# Reading a minibinder interface on alkyl hydroperoxide reductase E

The target is alkyl hydroperoxide reductase E from Mycobacterium tuberculosis: MLNVGATAPDFTLRDQNQQLVTLRGYRGAKNVLLVFFPLAFTGICQGELDQLRDHLPEFENDDSAALAISVGPPPTHKIWATQSGFTFPLLSDFWPHGAVSQAYGVFNEQAGIANRGTFVVDRSGIIRFAEMKQPGEVRDQRLWTDALAALTA

The starting design is a helical minibinder of 81 residues: SGGITDEELAEFINSPEYEDALAQARADVREYLREEGLADRFTEDEIQTVVRNVVLAVANVGPEAREYIIRIYVNAVRAMQ

The two are predicted to dock like this:
């Protein structure tokens, strides 16, 4: 996976509402939390994104944006976000399949999905936090809050 | 265009065609699991997860990719067991 200090690879992906989101569009404006997840409609992914939803102002505010990324196509993310009340962007790494996950070094070649990779990208486009968990493991979201807080101090 | 619009998606998921697609995908996923020796390793909930993801992905890209899509989502769900 990419490490702290690396330049975050740029991307343009469609969110669940078919709108294009480009990482470089946040340069100079916001720090960006990137949450790679394996697959929509699965238990650990649901629990993690429910928690993100329930604490969204900690991650989506004047200083930061939060973007979730998975290989599912936009219609899949649309149905899941609507049913779950997710208002943050769920970006589709569907085509080319897993290309952004591969660029971040979090694509699981055997499983064909992203591992649970998490990155915080600062306003200059530099990775300031990087963690990867396996698809069956749970992430500690206090680390995300701490990483974002360190950039606003 | 390879994509489905939000309006087409809403019509599809409320249609008998969606229920038929879920039933067919369930049968195809069960057969794939049997062929791979995995039939006893998936719960009904896990099969449902695979089936729903397959149907929505196929609706987006068309039926030609169906076998590939089934393989991807079976592998994905297995990785999370």
């Amino acid at each position: 996976m990419l490490n702290v200090g690396a330049t975050a690879p740029d991307f343009t992906l469609r969110d669940q509402n078919q709108q294009l989101v480009t990482l470089r569009g946040y340069r100079g404006a916001k720090n960006v939390l990137l949450v790679f997840f394996p697959l929509a409609f699965t238990g650990i992914c649901q629990g993690e994104l429910d928690q993100l939803r329930d604490h969204l102002p900690e991650f989506e505010n004047d200083d930061s944006a939060a973007l979730a990324i998975s290989v599912g196509p936009p219609p899949t993310h649309k149905i899941w976000a609507t049913q779950s009340g997710f208002t943050f962007p769920l970006l589709s790494d569907f085509w080319p399949h897993g290309a952004v996950s591969q660029a971040y070094g979090v694509f699981n070649e055997q499983a064909g999905i992203a591992n649970r990779g998490t990155f915080v990208v600062d306003r200059s486009g530099i990775i300031r936090f990087a963690e990867m968990k396996q698809p069956g493991e749970v992430r500690d979201q206090r680390l995300w809050t701490d990483a974002l807080a360190a950039l606003t101090a | 265009s390879g994509g489905i619009t939000d309006e087409e998606l809403a019509e599809f998921i409320n249609s008998p065609e969606y229920e038929d697609a879920l039933a067919q995908a369930r049968a195809d996923v069960r057969e794939y699991l049997r062929e791979e020796g995995l039939a006893d390793r998936f719960t009904e909930d896990e099969i449902q997860t695979v089936v729903r993801n397959v149907v929505l992905a196929v609706a987006n890209v068309g039926p030609e990719a169906r076998e590939y899509i089934i393989r991807i989502y079976v592998n994905a769900v297995r990785a999370m067991q």

The target site is largely nonpolar, built around Leu39 and Phe41, the prolines Pro73 to Pro75, Ile79 and Phe94. Polar residues such as Gln18, Lys78 and His97 also take part, along with loops carrying Ile113 and Pro135.

All structures and binding changes here are computed by a model, not measured. Each mutant is built on and compared with the current lead, the best binder so far.

## 1. What happens on changing isoleucine 4 to leucine and leucine 56 to phenylalanine?

The binder's Ile4, in a loop, touches target Pro75 and hydrogen-bonds through its backbone to Gln18. Leu56, on binder helix 3, rests against target Phe41, Thr76 and Ile79.

Predicted affinity falls. Leu4 only grazes Gln18, while Phe56 keeps Ile79 but trades Phe41 and Thr76 for Pro75. The ring may fit poorly here, though either substitution could be responsible.

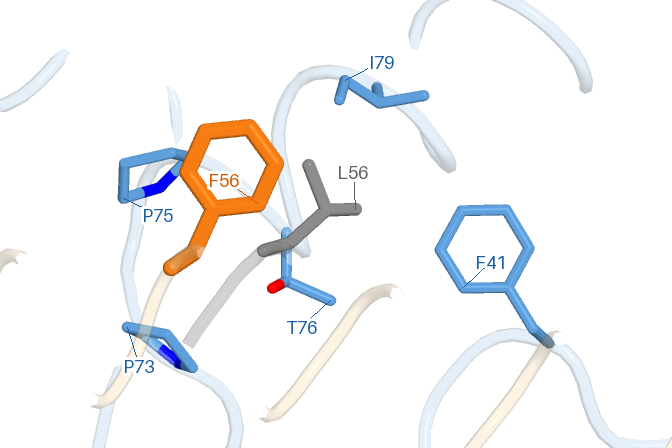
Leucine 56 to phenylalanine, with the old side chain gray, the new one orange, and target Phe41, Pro75, Thr76 and Ile79 blue. Throughout, dashed lines are the polar contacts of just the one model drawn; some don't hold up in repeat predictions, and the text doesn't count them.

## 2. How do isoleucine 72 to tyrosine and tyrosine 73 to tryptophan fare?

On binder helix 4, Ile72 contacts target His97, and Tyr73 contacts target Leu39.

The pair is strongly disfavored by the calculation. The binder can no longer be placed reliably, so there are no new contacts to interpret. Enlarging both neighbors may crowd the interface.

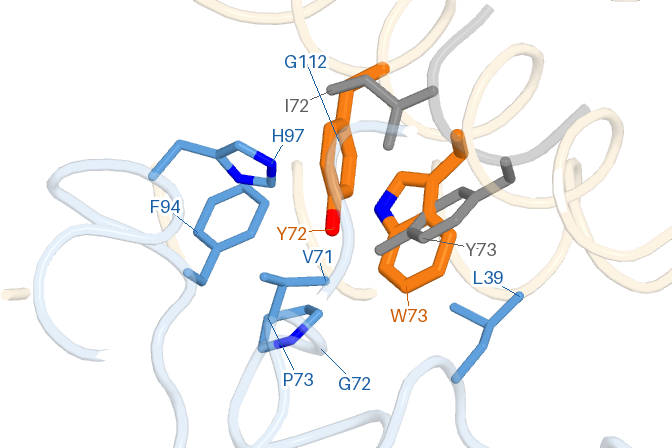
Isoleucine 72 to tyrosine and tyrosine 73 to tryptophan, near target Leu39, Phe94 and His97.

## 3. What about alanine 76 to valine with valine 77 to phenylalanine?

Further along helix 4, Ala76 sits against target Ile113, while Val77 just brushes target Leu39.

Predicted affinity falls sharply, and the model finds no trustworthy bound arrangement. Added bulk at either position could be holding the helix away from the target.

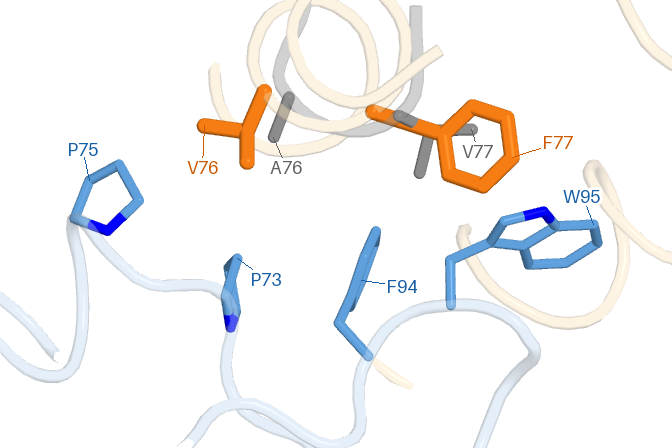
Alanine 76 to valine and valine 77 to phenylalanine, with the old binder overlaid on the new pose near target Pro73, Pro75, Phe94 and Trp95.

## 4. What does asparagine 60 to aspartate do?

The binder's Asn60, on helix 3, lies against target Pro73 and Pro75.

This substitution is predicted to be beneficial, and the mutant becomes the current lead. Asp60 adds a negative charge at nearly the same size and retains only the Pro75 contact. The contacts do not explain the gain.

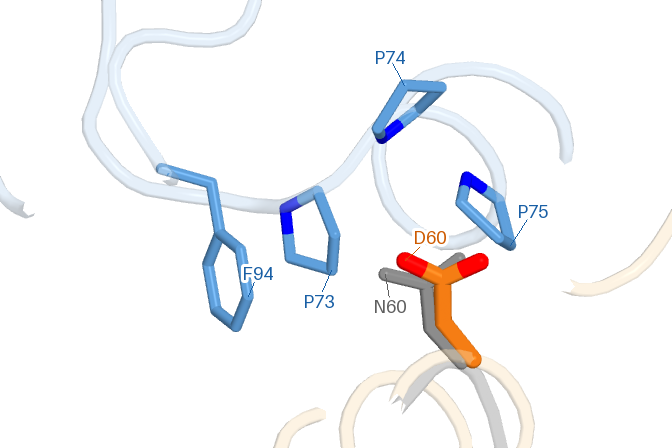
Asparagine 60 to aspartate, beside target Pro73, Pro74, Pro75 and Phe94.

## 5. How does the interface respond to aspartate 6 to leucine?

Asp6, on binder helix 1, makes glancing contact with target Gln16, Asn17, Gln18 and Lys78.

The calculation disfavors the mutant, even though Leu6 settles more closely against Asn17, Gln18 and Lys78. A nonpolar side chain probably covers these polar groups without offering them hydrogen bonds.

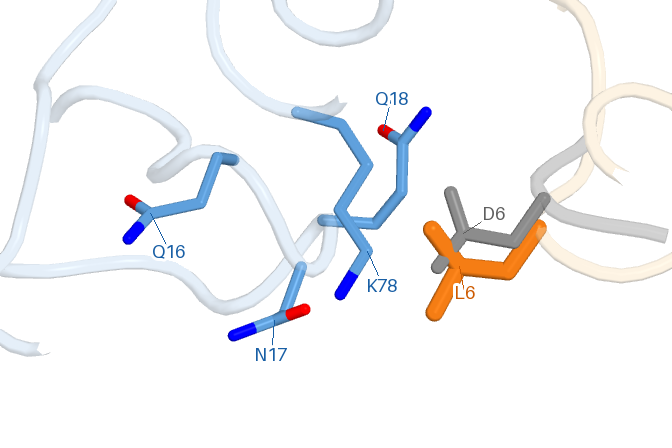
Aspartate 6 to leucine, among target Gln16, Asn17, Gln18 and Lys78.

## 6. What comes of aspartate 6 to asparagine, isoleucine 13 to valine and threonine 49 to alanine?

The binder's Asp6 skims that polar patch, and Ile13, also on helix 1, touches target Ile79. Thr49, on binder helix 3, contacts target Phe41 and hydrogen-bonds to its backbone.

Predicted affinity rises substantially, and all three substitutions enter the current lead. Asn6 hydrogen-bonds to the backbone of target Gln16 and touches Lys78, while Val13 keeps Ile79. Ala49 gives up the hydrogen bond but contacts both Phe41 and Thr42 of the target, perhaps because a smaller side chain nestles closer. The credit cannot be divided among the three.

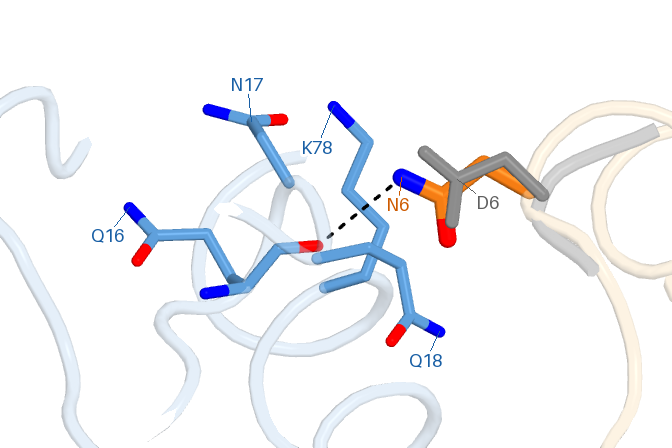
Aspartate 6 to asparagine, with target Gln16, Asn17, Gln18 and Lys78.

## 7. Do arginine 52 to asparagine and aspartate 60 to tyrosine matter?

On binder helix 3, Arg52 leans on target Phe41 and Asp60 on target Pro75.

The combination is predicted to be neutral and is set aside. Asn52 keeps Phe41, and Tyr60 spreads across target Pro73, Pro74, Pro75 and Phe94. Binder Ala57 and Ala79 lose contacts, which may offset the wider coverage.

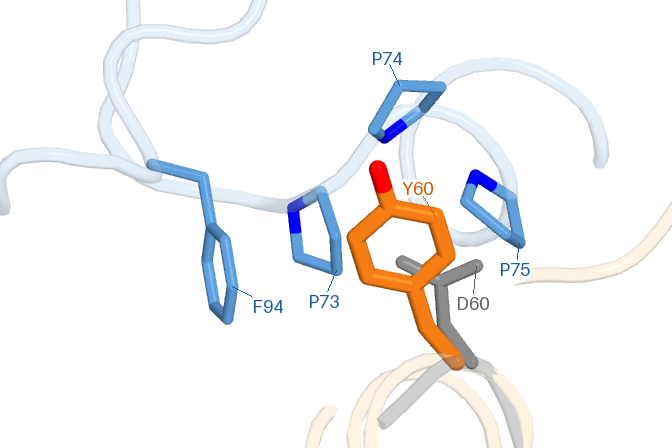
Aspartate 60 to tyrosine, next to target Pro73, Pro74, Pro75 and Phe94.

## 8. What if aspartate 60 to tyrosine comes with asparagine 6 to aspartate and alanine 49 to threonine?

In the current lead, Asp60 touches target Pro75, Asn6 engages target Gln16 and Lys78, and Ala49 meets target Phe41 and Thr42.

This mutant is predicted to be strongly deleterious. Asp6 forms a salt bridge with Lys78 and Thr49 regains its hydrogen bond, but binder Ala79 and Met80 both lose target Pro135. Tyr60 sits as in mutant 7, so suspicion falls on Asp6, Thr49 or both.

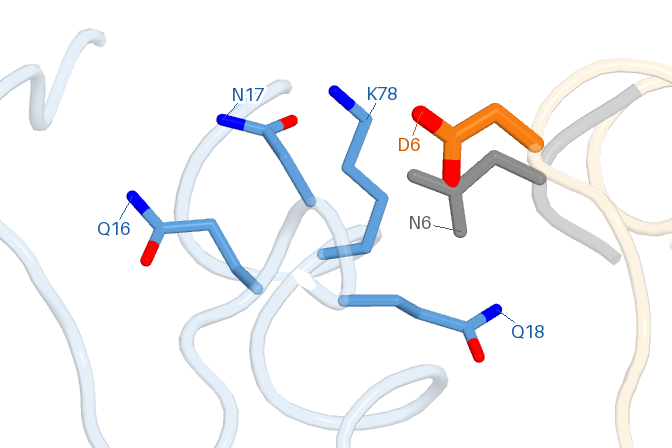
Asparagine 6 to aspartate, alongside target Gln16, Asn17, Gln18 and Lys78.

## 9. What is the effect of methionine 80 to leucine?

Met80, near the end of binder helix 4, reaches target Pro38, Thr42 and Pro135.

Predicted affinity falls. Leu80 keeps those partners and adds target Ile113, but binder Ala49, Ala57 and Ala79 each lose packing. Branched leucine may force adjustments that flexible methionine avoids.

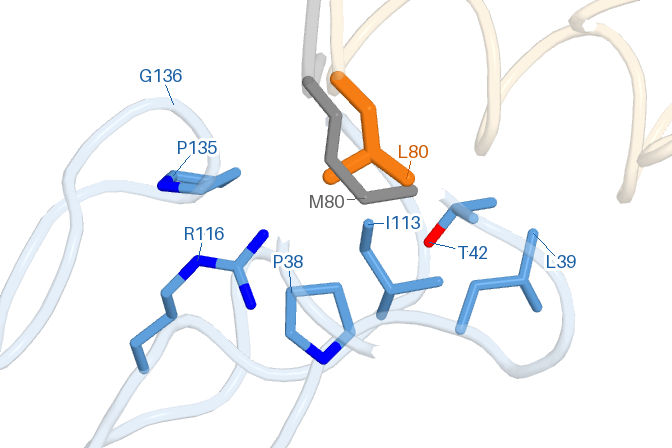
Methionine 80 to leucine, amid target Pro38, Thr42, Ile113 and Pro135.

## 10. Where do valine 50 to isoleucine and arginine 52 to asparagine take the design?

Both positions are on binder helix 3, where Val50 has no consistent target partner and Arg52 touches target Phe41.

Predicted affinity is essentially unchanged, and the current lead stays. Ile50 remains out of contact and Asn52 still meets Phe41. As in mutant 7, the arginine's charge appears dispensable.

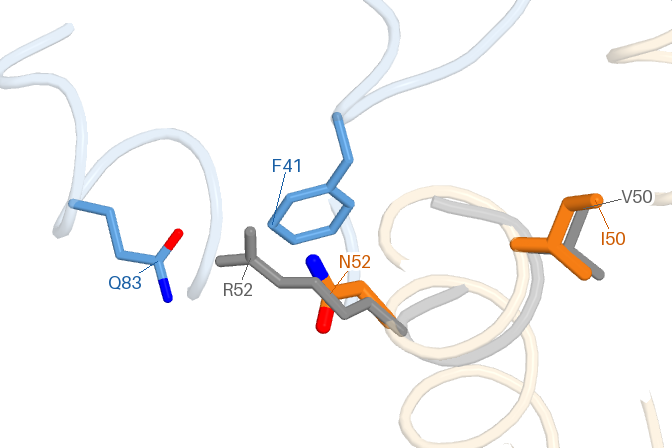
Valine 50 to isoleucine and arginine 52 to asparagine, with target Phe41 and Gln83.

## 11. How does aspartate 60 to tyrosine pair with isoleucine 69 to phenylalanine?

The binder's Asp60 contacts target Pro75, while Ile69, on helix 4, makes no lasting contact with the target.

The pair is slightly favored by the calculation and joins the current lead. Tyr60 again covers target Pro73 to Pro75 and Phe94, and Phe69 also reaches Phe94. Aromatic rings pack well against proline and each other, which may explain the small gain.

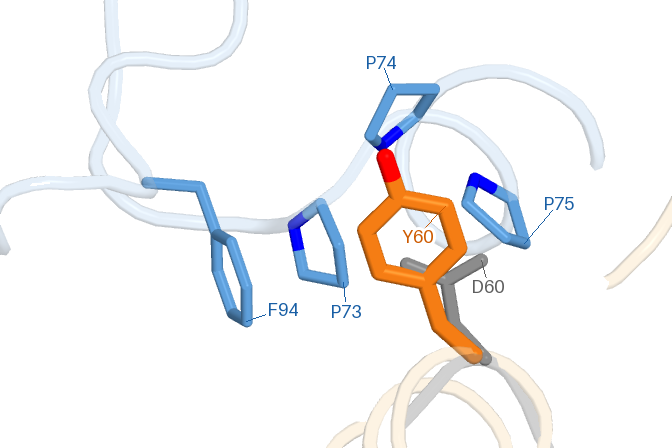
Aspartate 60 to tyrosine, by the target's Pro73 to Pro75 stretch and Phe94.

## 12. What does tyrosine 73 to tryptophan do alone?

The binder's Tyr73 rests on target Leu39.

The substitution is predicted to be neutral and is not kept. Trp73 holds Leu39 and adds target Val71, so a larger ring seems to fit. That points to Tyr72, or the pairing, as the trouble in mutant 2, although the surrounding design has since changed.

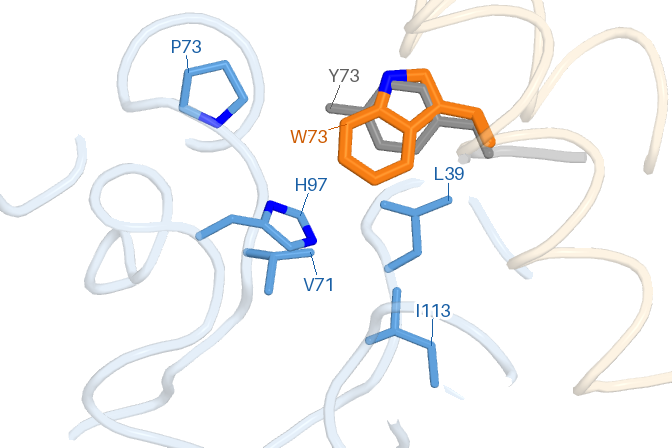
Tyrosine 73 to tryptophan, near target Leu39, Val71 and His97.

## 13. Do threonine 5 to leucine and arginine 52 to threonine make a difference?

Thr5, in the binder's opening loop, grazes target Gln18, and Arg52 lies against target Phe41.

The calculation shows no real preference, leaving the current lead in place. Leu5 stays peripheral and Thr52 maintains the Phe41 contact, which apparently accepts quite different side chains.

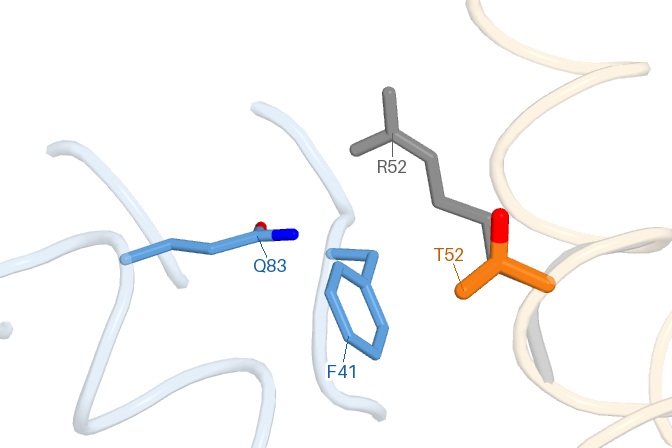
Arginine 52 to threonine, beside target Phe41 and Gln83.

## 14. What follows from alanine 49 to threonine, tyrosine 60 to arginine and tyrosine 68 to lysine?

The binder's Ala49 touches target Phe41, and Tyr60 covers target Pro73 to Pro75 and Phe94. Tyr68, on binder helix 4, brushes target His97.

Predicted affinity falls steeply, and the binder shifts position. Arg60 leaves the prolines for target Phe94 and Trp95, Lys68 finds no stable partner, and Thr49 again hydrogen-bonds to Phe41. Lost proline packing may contribute, but Thr49 is also shared with mutant 8.

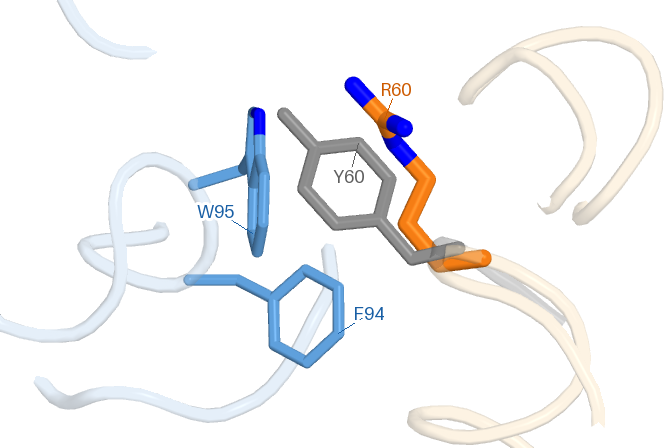
Tyrosine 60 to arginine, with the old binder overlaid on the new pose near target Phe94 and Trp95.

## 15. How do phenylalanine 69 to isoleucine and alanine 79 to tyrosine play out?

On binder helix 4, Phe69 meets target Phe94 and Ala79 meets target Pro135.

Predicted affinity holds steady, and neither substitution is retained. Ile69 loses Phe94, while Tyr79 moves onto target Gln110 and Ala111. The effects may cancel, or both may be small.

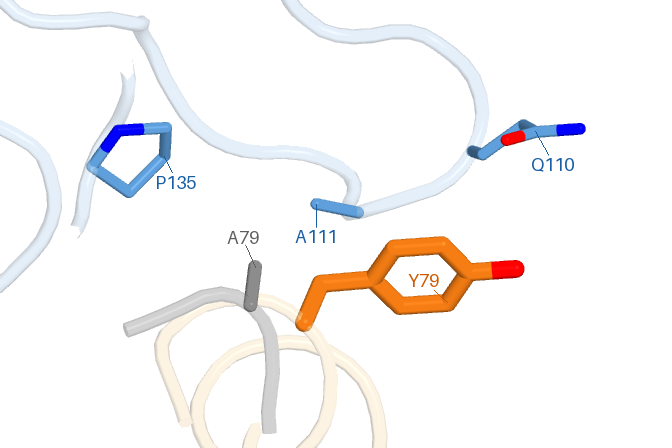
Alanine 79 to tyrosine, with target Gln110, Ala111 and Pro135.

## 16. What about alanine 57 to threonine with asparagine 75 to tryptophan?

Ala57, on binder helix 3, lightly touches target Pro73 and Thr76. Asn75, on helix 4, skims target Gln110 and Ala111.

This mutant is predicted to be neutral, so the current lead stands. Thr57 packs against target Pro73 and Phe94, but Trp75 hardly reaches Ala111, probably leaving most of its ring unused.

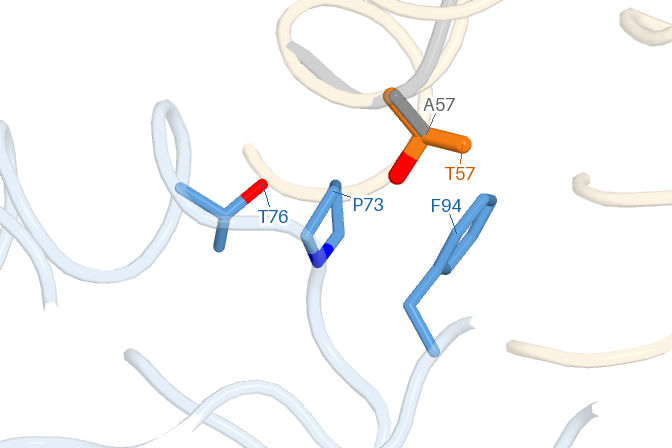
Alanine 57 to threonine, near target Pro73, Thr76 and Phe94.

## 17. What changes with valine 13 to isoleucine and isoleucine 72 to leucine?

The binder's Val13 contacts target Ile79, while Ile72 now only grazes target His97, Ala111 and Gly112.

The pair is neither favored nor disfavored by the calculation and is left behind. Ile13 keeps Ile79, and Leu72 settles against His97 and Gly112. Both positions seem to accept similar aliphatic side chains, suggesting that Val13 contributes little in mutant 6.

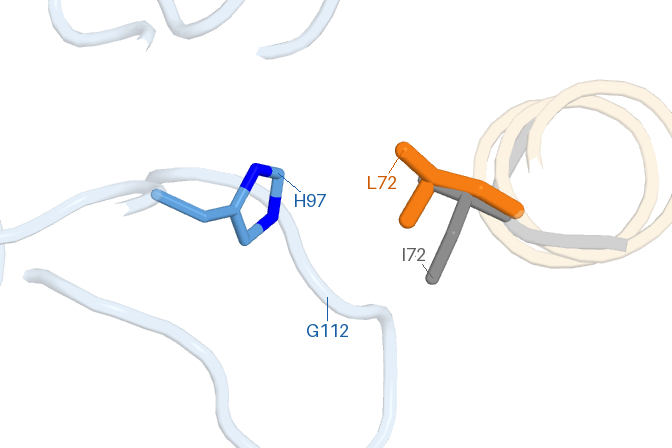
Isoleucine 72 to leucine, next to target His97 and Gly112.

## 18. How do asparagine 6 to aspartate, asparagine 53 to isoleucine and valine 77 to leucine combine?

The binder's Asn6 now sits loosely by the polar patch, and Val77 brushes target Leu39 and Thr42. Asn53, on binder helix 3, touches target Leu39 and hydrogen-bonds to the backbone of target Ala40.

The calculation strongly disfavors this mutant. Asp6 again forms a salt bridge with target Lys78, and Leu77 just reaches Thr42. Ile53 contacts target Leu39, Phe41 and Thr76 but loses the hydrogen bond, while binder Leu56 loses Phe41. An unsatisfied backbone group is a plausible cost, although Asp6 is also suspect and Leu77 cannot be excluded.

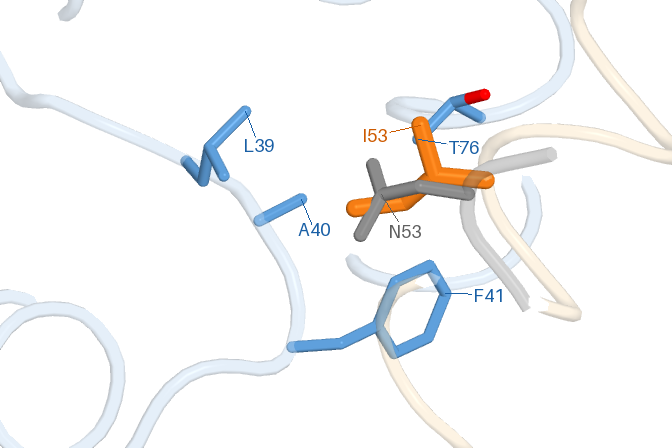
Asparagine 53 to isoleucine, among target Leu39, Ala40, Phe41 and Thr76.

## The final design and what this target wants

The best design overall is mutant 11: SGGITNEELAEFVNSPEYEDALAQARADVREYLREEGLADRFTEDEIQAVVRNVVLAVAYVGPEAREYFIRIYVNAVRAMQ

Its predicted affinity is far above that of the start. It carries aspartate 6 to asparagine, isoleucine 13 to valine, threonine 49 to alanine, asparagine 60 to tyrosine and isoleucine 69 to phenylalanine.

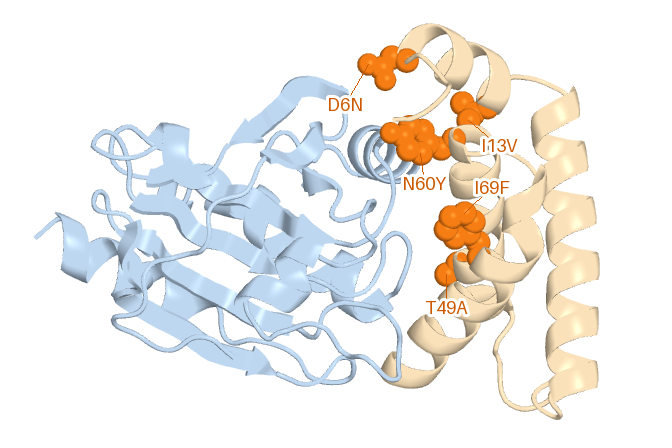
The final complex, with the target pale blue, the binder pale orange and side chains that differ from the start as orange spheres.

The predictions favor a binder with closely fitted nonpolar packing. Its Ile4, Leu9, Val13 and Leu56 cover the target helix from Pro75 to Ile79, and its Tyr60, Val61 and Phe69 gather around target Phe94, with a slight advantage for the aromatic pair. On binder helix 4, the favored arrangement puts an aromatic residue at 73 against target Leu39, a small Ala76 against target Ile113, and methionine rather than leucine at 80.

The favored designs also pair a neutral, polar Asn6 with a small Ala49 and keep Asn53 hydrogen-bonded to the target backbone, though none of these is tested alone. Binder positions 13 and 52 appear tolerant.

The calculation argues against leucine at 6, and against combinations that include Asp6, Thr49, Ile53, Phe56, Arg60, Tyr72 or extra bulk at 76 and 77. On this surface, an added salt bridge or hydrogen bond does not ensure higher predicted affinity, particularly when packing elsewhere is lost.